A Minibinder on Serine Acetyltransferase, Change by Change

The surface that this binder covers is mostly greasy. Two helical stretches and the loop between them, all in the target, offer a run of leucines with a phenylalanine, an isoleucine and valines, and basic residues fringe the patch. The target is a bacterial serine acetyltransferase, an enzyme that helps make cysteine, and the sequence shown may be one domain of it. The binder is a minibinder of 63 residues. Structures and outcomes here, whether gains, losses or no change, are all computed estimates, not measurements.

Target sequence: MKKHLVGRSISLARKLFLKRVPLLPKLLWTFNRIVFACDVSLMADIDRSVDFYHNALGVVVSRGTVIGANCSVYQNVTFGGRKHRTRGNGHPIVGKNVVIYPGAVVLGPISIGDNSTIGANAVVIDDVPEGMTVAGIPARVLVPKSPEGGGR

Starting binder sequence: MEDFSEDDKLLAAELYDFFDSLEEYRDDNGYFSDIMYLFAQAIRKQFDEYFGDIDEDDLEELR

Predicted complex (target, then binder):
């Protein structure tokens, strides 16, 4: 039995959407909006294994956003579009095993590398390298996560 | 009247399993589960209208 009801709802709504089933995807989207208080676009590609803490309370995921397997997304996280100086308009692509702490804002056509961590209330507008922790406004790399990074 | 593929029937079975999970959900104080139950029942009715022509035995085999 899966514990993550909101994740199942999001996945099923998207499956219905991609099959072009009339009405039903919008009903599930509306159900999620009312019951879970989240705004997850039907046009976002979110792996069904993603763990949405607090049933995605206050989470916003824009169209075009991609979230890979085994990510943890806390409450009040926003994934949004942004015009990038050199990449044009776009939306975030999040890798696998990423932890995104409460209140973080991830904007634009950027890549969030596998196994990275985004600190609470961080504003991420640039790529995050694999395995790194970022925090702050604007977010920047903190102490390296690797066993060797902190020693130098 | 819809012609449902085997893939569509599998999706329907997943949806009804999900609705059962919503209706059986319990939280520590019960307030959220009561609201979830009411909305789940309302939404399920619309899904019944769309998937209602699927043979009930076919759905049970897939669930």
């Amino acid at each position: 039995m899966k514990k993550h009801l909101v994740g199942r709802s999001i996945s099923l709504a998207r499956k219905l959407f991609l099959k072009r089933v009339p009405l039903l995807p919008k009903l599930l989207w509306t159900f999620n909006r009312i019951v879970f208080a989240c705004d997850v676009s039907l046009m976002a590609d979110i792996d069904r294994s993603v763990d949405f803490y607090h049933n995605a309370l206050g989470v916003v995921v824009s169209r075009g956003t991609v979230i890979g397997a085994n990510c943890s997304v806390y409450q009040n996280v926003t994934f949004g579009g942004r015009k990038h100086r050199t990449r044009g308009n776009g939306h975030p692509i999040v890798g696998k095993n990423v932890v995104i702490y409460p209140g973080a804002v991830v904007l634009g056509p950027i890549s969030i590398g596998d196994n990275s961590t985004i600190g609470a209330n961080a504003v991420v507008i640039d790529d995050v390298p694999e395995g790194m922790t970022v925090a702050g406004i604007p977010a920047r790399v903190l102490v390296p996560k690797s066993p060797e990074g902190g020693g130098r | 009247m819809e012609d449902f593929s085997e893939d569509d029937k599998l999706l329907a079975a997943e949806l009804y399993d999900f609705f059962d999970s919503l209706e059986e959900y319990r939280d520590d104080n019960g307030y959220f589960s009561d609201i979830m139950y009411l909305f789940a029942q309302a939404i399920r009715k619309q899904f019944d209208e769309y998937f209602g022509d699927i043979d009930e035995d076919d759905l049970e085999e897939l669930r």

In the starting model, the binder's helix 1 sets Leu11, Leu15, Phe18 and Leu22 against the target's greasy side chains, while Asp7, Asp8 and Glu14 form salt bridges with the target's Lys19 and Lys15. The binder's helix 2 adds Phe32, Met36, Phe39, Ile43, Phe47, Tyr50 and Phe51. Each trial below alters the running best, which at first is this starting design.

Good or bad for binding: asparagine in place of Glu14 together with leucine in place of Phe18, both on helix 1? Bad, and by a wide margin, in the prediction. Glu14 pairs with the target's Lys15, and Phe18 lies against Leu5, Arg8, Ser9 and Leu12. The model finds no clear placement for the variant, so its new contacts can't be read. Asparagine carries no charge to offer Lys15, which may be part of the trouble. The starting design remains the running best.

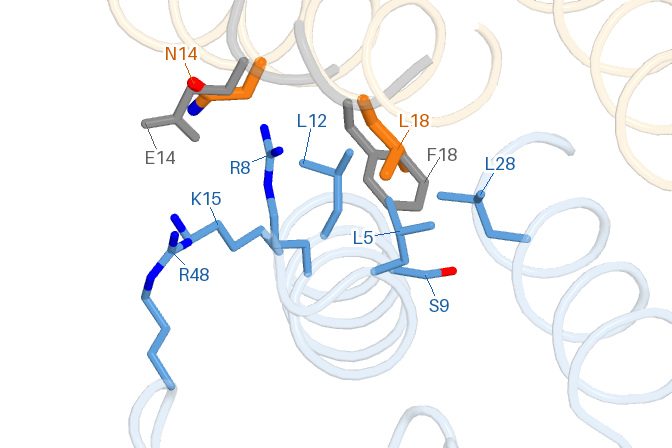
Leucine in place of Phe18 and asparagine in place of Glu14, with the old side chains gray, the new ones orange and the target's residues, among them Leu5, Arg8, Leu12 and Lys15, blue. Throughout, dashed lines are the polar contacts of just the one model drawn; the text counts only contacts that most of the models share.

True or false: tyrosine in place of Asp8 and tryptophan in place of Leu15, both on helix 1, would cost the binder some of its binding to the target? True; a large loss is predicted. Asp8 has a salt bridge with the target's Lys19, and Leu15 nestles against Leu12 and Leu16. Again no trustworthy pose emerges. Tyrosine lacks the negative charge that suits Lys19, and tryptophan is far bulkier than leucine, so either change could be to blame. The running best is unchanged.

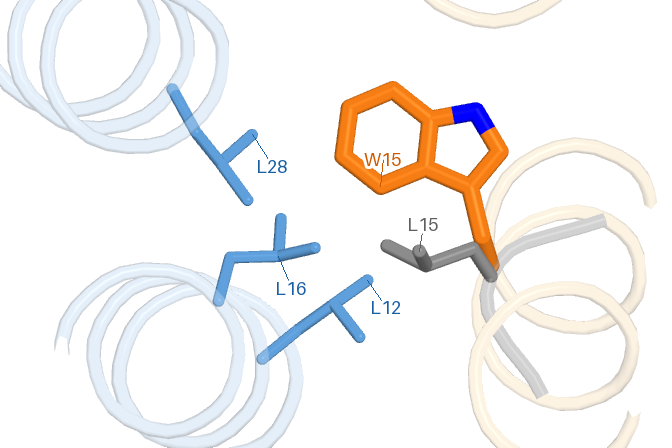
Tryptophan in place of Leu15, near the target's Leu12, Leu16 and Leu28.

I would be grateful to learn whether the variant with lysine in place of Tyr25, in a loop, and phenylalanine in place of Tyr50, on helix 2, is expected to keep, gain or lose binding to the target. It is likely to lose binding, and a great deal of it. Tyr25 rests on the target's Leu5, and Tyr50 on Val21 and Leu24. What replaces those contacts is unclear, because the modelled pose is unreliable. A charged lysine is probably a poor partner for Leu5, though the two changes are never separated. The variant is set aside.

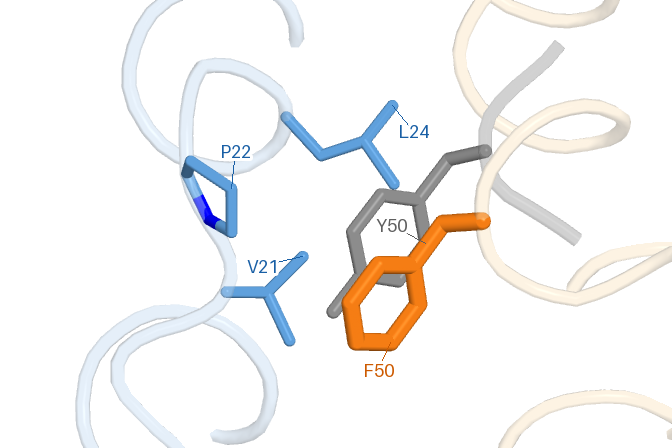
Phenylalanine in place of Tyr50, beside the target's Val21, Pro22 and Leu24.

Does putting asparagine in place of Leu15 and methionine in place of Phe39 make this a weaker binder of the target? Yes, much weaker, by prediction. Leu15, on helix 1, touches the target's Leu12 and Leu16; Phe39, on helix 2, covers Phe31, Ile34 and Val35. The variant's own arrangement can't be modelled with confidence. Asparagine is polar, which likely sits badly among leucines, but methionine's share of the loss is unknown. The starting design still leads.

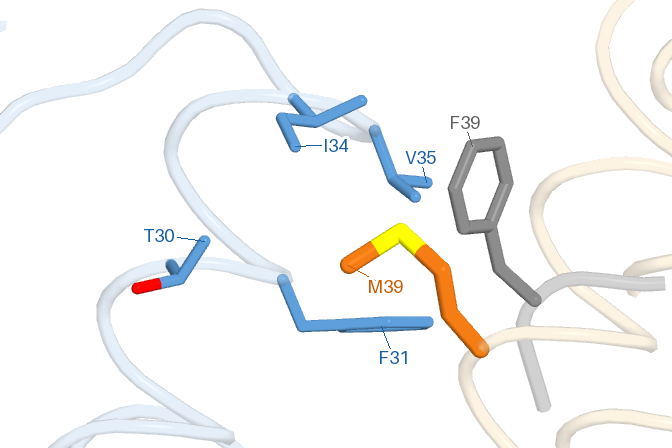
Methionine in place of Phe39, with the target's Thr30, Phe31, Ile34 and Val35.

Could phenylalanine in place of Leu15 and glutamate in place of Phe39 cost the binder some of its grip on the target? Yes, the predicted grip loosens greatly. This time the contacts can be read. Phe15 keeps Leu12 but not Leu16, and Glu39 keeps only Ile34, giving up Phe31 and Val35. Nearby, Ile43 picks up Leu27 and Leu28, while Phe32 and Met36 lose Phe36 and Phe47 loses Leu16. A negative charge in so greasy a spot is a plausible cause. The running best stands.

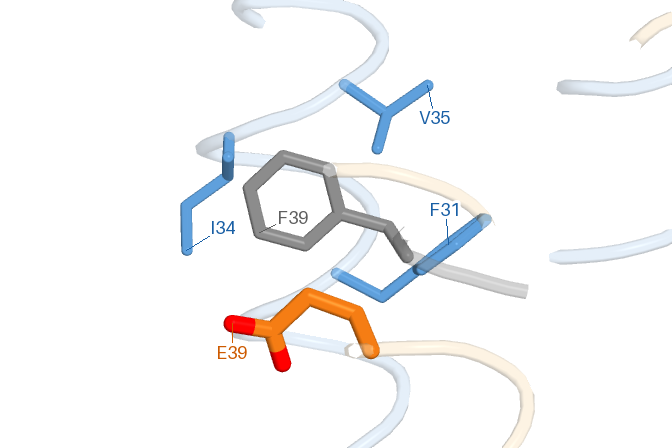
Glutamate in place of Phe39, near the target's Phe31, Ile34 and Val35.

Say whether aspartate in place of Glu14 and glycine in place of Phe32 raises binding. It doesn't; the prediction is a large drop. Asp14 has the same charge as glutamate on a shorter side chain, and the salt bridge to the target's Lys15 is gone; only its backbone now hydrogen-bonds, to Arg8. Gly32, on helix 2, has no side chain with which to hold Val35 and Phe36. Gains by Met36, Ile43 and Gln46 don't make up for this, and Phe39 and Phe47 lose contacts as well. Lost reach and lost bulk may both matter. Neither change is kept.

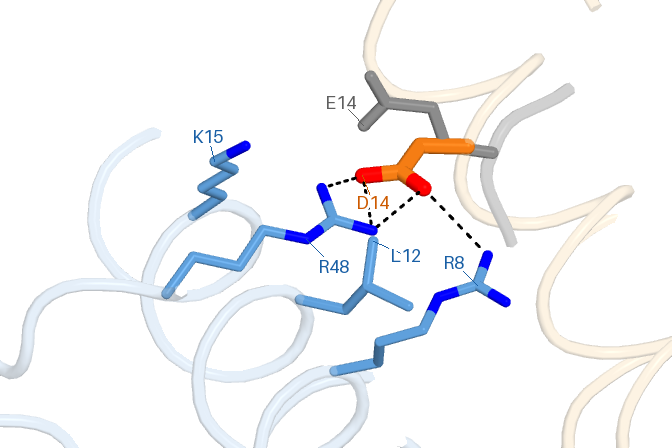
Aspartate in place of Glu14, around the target's Arg8, Leu12, Lys15 and Arg48.

Good or bad for binding: tyrosine in place of Ser21 on helix 1, with glutamine in place of Phe51 on helix 2? Bad, and strongly so, as modelled. Ser21 hydrogen-bonds to the target's Arg8, and Phe51 lies on Leu16. The variant's pose is too uncertain to show what follows. Tyrosine is much larger than serine, and glutamine is polar where Phe51 is greasy, so each may contribute. The starting design is still the one to beat.

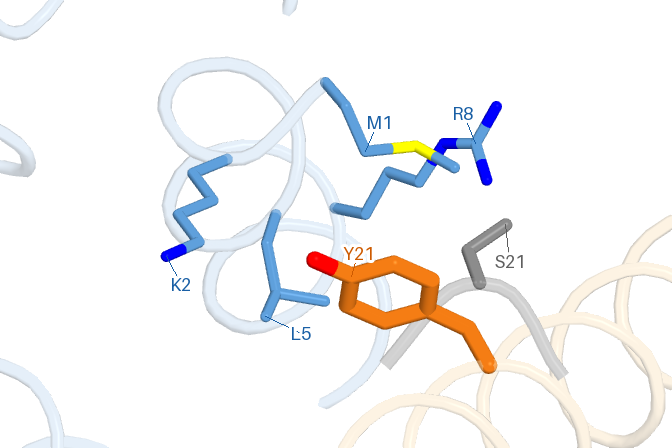
Tyrosine in place of Ser21, with the target's Met1, Lys2, Leu5 and Arg8.

True or false: aspartate in place of Leu22 and tyrosine in place of Phe39 would cost the binder some of its binding? True; the expected loss is large. Leu22, on helix 1, fills space between the target's Leu5 and Phe31, and Phe39 touches Phe31, Ile34 and Val35. No dependable pose is found for the pair. Aspartate's charge likely suits that greasy pair of residues badly; whether tyrosine's added hydroxyl also hurts can't be told. The running best does not move.

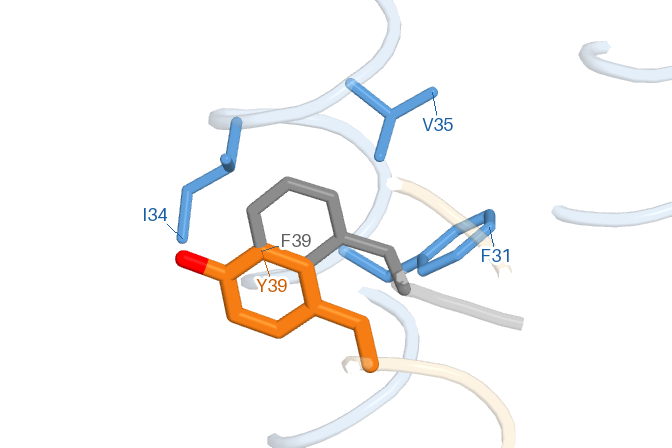
Tyrosine in place of Phe39, beside the target's Phe31, Ile34 and Val35.

I would be grateful to learn whether the variant with aspartate in place of Ser5, in a loop, and phenylalanine in place of Ile43, on helix 2, is expected to keep, gain or lose binding. It is likely to gain binding, and it becomes the running best. Position 5 has no steady contact with the target before or after. Ile43 reaches only Phe31, whereas Phe43 meets Leu24, Leu27, Leu28 and Phe31. Met36 also gains Phe31 and Val35, though Phe32 loses Val35 and Phe36, and Phe47 loses Leu16. The larger aromatic ring probably fills the greasy patch better, but the two changes are not tested apart.

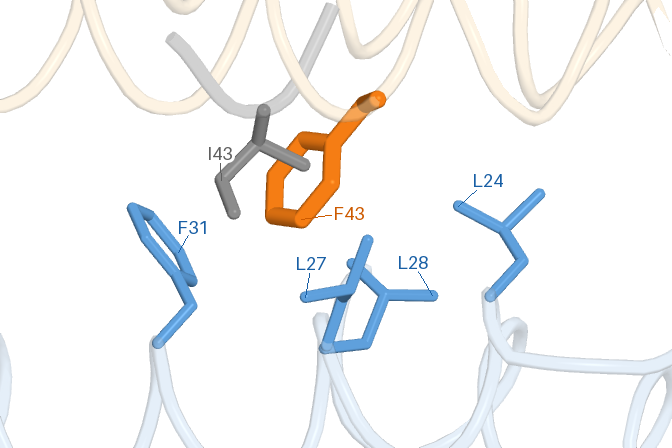
Phenylalanine in place of Ile43, among the target's Leu24, Leu27, Leu28 and Phe31.

Does putting methionine in place of both Phe19, on helix 1, and Ala42, on helix 2, make this a weaker binder? No, a stronger one, by prediction, and both changes are carried forward in a new running best. Position 19 has no steady contact either way. Ala42 only grazes the target's Leu27, while Met42 sits firmly on it, as a longer greasy side chain might. Around them, Glu14 adds Leu12, Asp17 forms a salt bridge with Arg8, and Leu15 trades Leu16 for Leu24; Leu11 lets go of Lys19. Credit can't be divided between the two methionines.

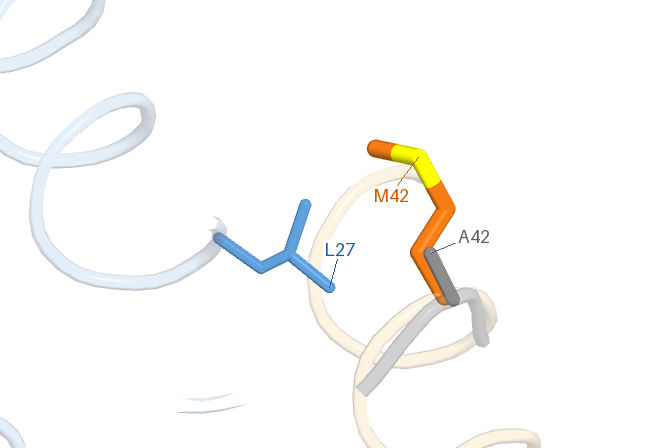
Methionine in place of Ala42, next to the target's Leu27.

Could methionine in place of Ser21 and lysine in place of Asp27, a loop residue, cost the binder some of its grip? Yes, the grip is predicted to loosen. Met21 touches the target's Leu5 and Arg8 but gives up serine's hydrogen bond to Arg8. Asp17 loses its salt bridge with Arg8, and Glu14 its contact with Leu12. Asp5 gains a salt bridge with Lys19, and Met36 gains Leu5, without rescuing the result. Position 27 has no steady contact throughout. Swapping a small polar side chain for a greasy one beside Arg8 is a possible reason. The double-methionine design stays in front.

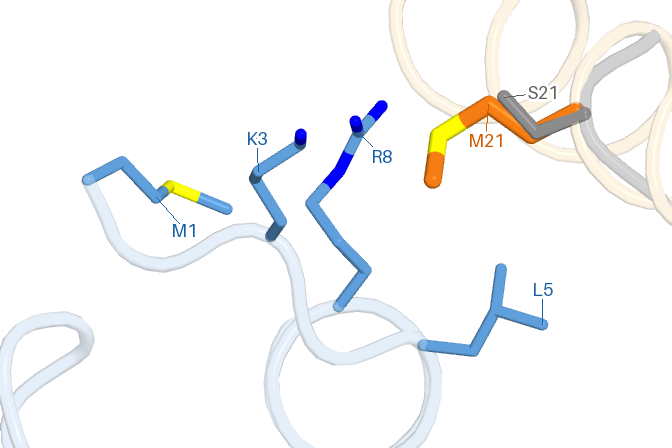
Methionine in place of Ser21, near the target's Met1, Lys3, Leu5 and Arg8.

Say whether alanine in place of Asp7 and isoleucine in place of Phe39 raises binding. It doesn't; the prediction lowers it. In the running best, Asp7 has only a faint contact with the target's Lys19, and Ala7 has none. Phe39 holds Phe31 and Val35; Ile39 holds Phe31 alone. Phe43 also loses Leu24, while the backbone of Asp17 gains a hydrogen bond to Arg8. Isoleucine's smaller side chain may cover too little here, though alanine's part remains open. The running best is kept.

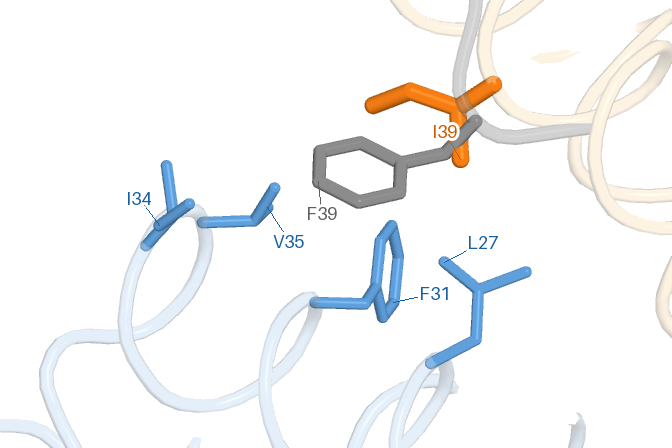
Isoleucine in place of Phe39, with the target's Leu27, Phe31, Ile34 and Val35.

Good or bad for binding: valine in place of Met36 and leucine in place of Phe51, both on helix 2? Bad, with a large predicted loss. Val36 does well on paper, holding the target's Phe31 and adding Val35. Leu51, however, has no steady contact where Phe51 meets Leu16. Leu15 loses Leu24 and Phe18 loses Phe31, against a gain of Leu24 by Phe47. Leucine is smaller than phenylalanine, which may explain the lost contact at 51, but not necessarily the whole result. Nothing is carried forward.

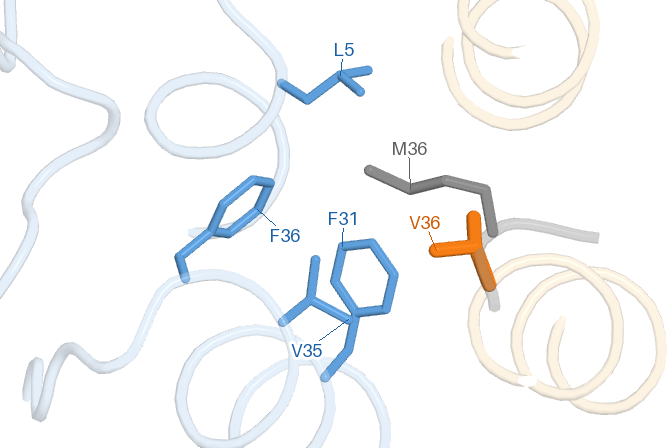
Valine in place of Met36, around the target's Leu5, Phe31, Val35 and Phe36.

True or false: lysine in place of Glu14 and valine in place of Phe39 would cost the binder some of its binding? True, and the modelled loss is large. Glu14 touches the target's Leu12 and pairs with Lys15; Phe39 lies on Phe31 and Val35. The variant yields no pose worth reading. Lysine would set a positive charge near the positive Lys15, a likely source of repulsion, while valine offers much less bulk than phenylalanine. The running best is untouched.

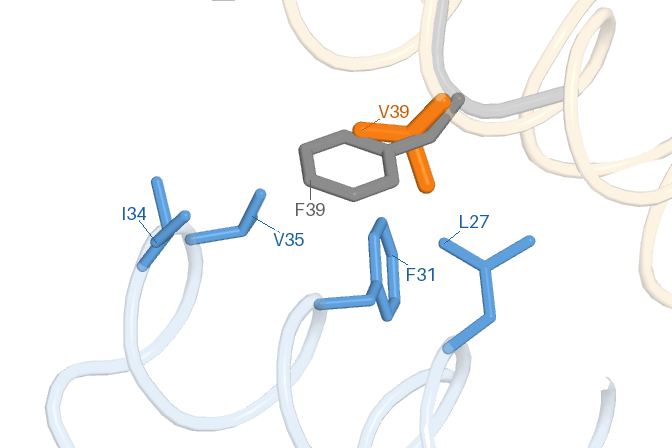
Valine in place of Phe39, laid onto the earlier design's pose, with the target's Leu27, Phe31, Ile34 and Val35.

I would be grateful to learn whether the variant with tyrosine in place of Phe47 and lysine in place of Glu49, both on helix 2, is expected to keep, gain or lose binding. It is likely to keep it, about level with the running best, which is retained. Residue 47 makes only a glancing contact with the target's Leu24 before and after, and residue 49 makes none that lasts. Asp5 gains a salt bridge with Lys19, and Asp17 swaps its salt bridge with Arg8 for a backbone hydrogen bond. Such lightly engaged positions probably have little to lose.

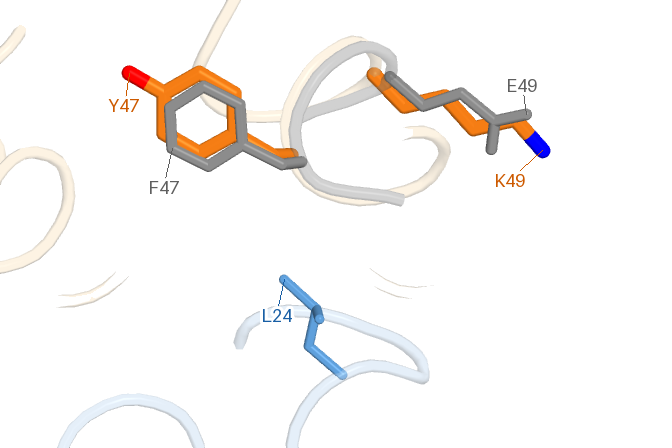
Tyrosine in place of Phe47 and lysine in place of Glu49, near the target's Leu24.

Does putting isoleucine in place of Gln46 and valine in place of Tyr50, both on helix 2, make this a weaker binder? Yes, weaker, by prediction. Yet residue 46 keeps the target's Leu23 and Leu24, residue 50 keeps Val21 and Pro22, and Phe39 even gains Leu27. The contacts do not explain the loss, and the two changes are not separated. The running best holds its place.

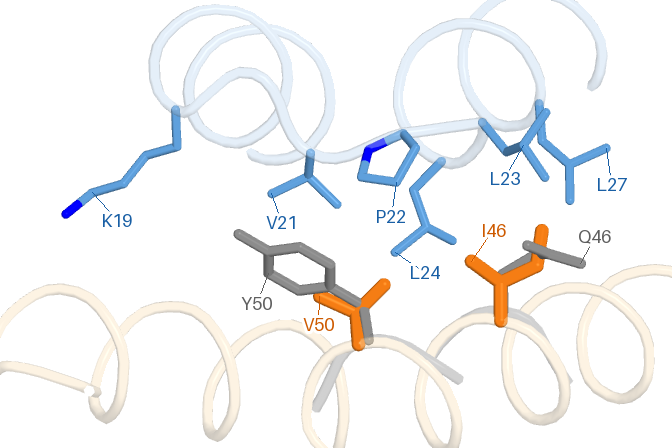
Isoleucine in place of Gln46 and valine in place of Tyr50, beside the target's Lys19, Val21, Pro22, Leu23, Leu24 and Leu27.

Could glutamate in place of Ser33, on helix 2, and valine in place of Leu59, on helix 3, cost the binder some of its grip? No, the predicted grip stays about as before, and the running best is not replaced. Neither position has a steady contact with the target in either version. Elsewhere, Phe32 gains Val35 and Asp5 gains a salt bridge with Lys19; Leu15 loses Leu24, and Asp17 again has a backbone hydrogen bond to Arg8 instead of its salt bridge. Distance from the target probably explains the tolerance.

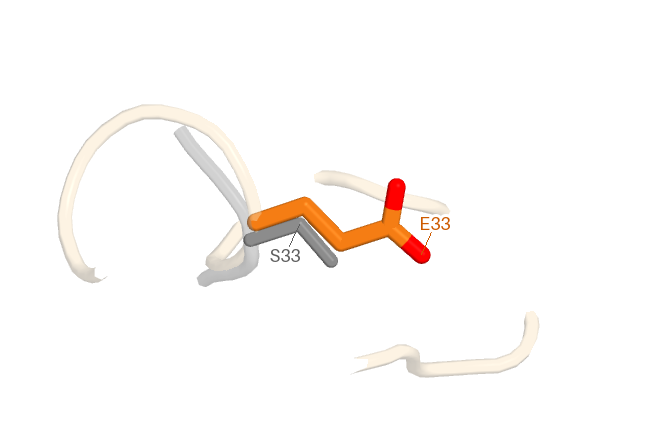
Glutamate in place of Ser33, with no target residue close enough to be drawn.

The overall best is therefore the design with Asp5, Met19, Met42 and Phe43. It is predicted to bind far better than the start, and its modelled interface is a confident one.

Final binder sequence: MEDFDEDDKLLAAELYDFMDSLEEYRDDNGYFSDIMYLFAQMFRKQFDEYFGDIDEDDLEELR

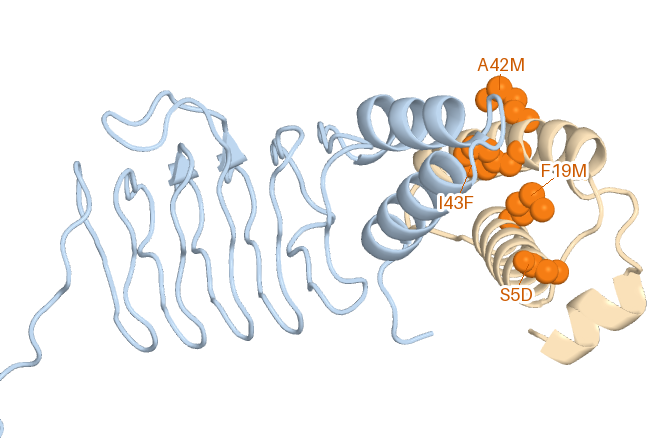
The whole final complex, with the target pale blue, the binder pale orange and the side chains that differ from the start shown as orange spheres.

What, then, does this target want from a binder? The predictions favor a broad greasy face with acidic residues at its edge. On helix 1, Leu11, Leu15, Phe18 and Leu22 supply the greasy part. At position 15, tryptophan, asparagine and phenylalanine all come with large losses, so leucine looks best, though each arrives with a partner. On helix 2, Phe39 and Phe43 hold the center, helped by Met36 and Met42. Every replacement tried for Phe39 (methionine, glutamate, tyrosine, isoleucine and valine) accompanies a loss, again never alone. Phe43 and Met42 belong to the two gains, and their partners touch nothing steadily, which points to them without proving it.

Around the target's Lys15, Lys19 and Arg8, the predictions favor negative charge. Glu14 seems worth keeping, since asparagine, aspartate and lysine all fare far worse there in company. Asp8 pairs with Lys19, and a small polar serine at 21 appears to suit Arg8. The salt bridge from Asp17 seems less critical, as it can give way to a backbone hydrogen bond with binding predicted level. Tyr25, Tyr50 and Phe51 are also best left alone until tested singly. What to avoid is charge or polarity against the greasy center, positive charge facing Lys15, and less bulk at Phe39. Freer choices lie at 33, 49 and 59, which hardly meet the target, and perhaps at 47, where tyrosine does as well as phenylalanine.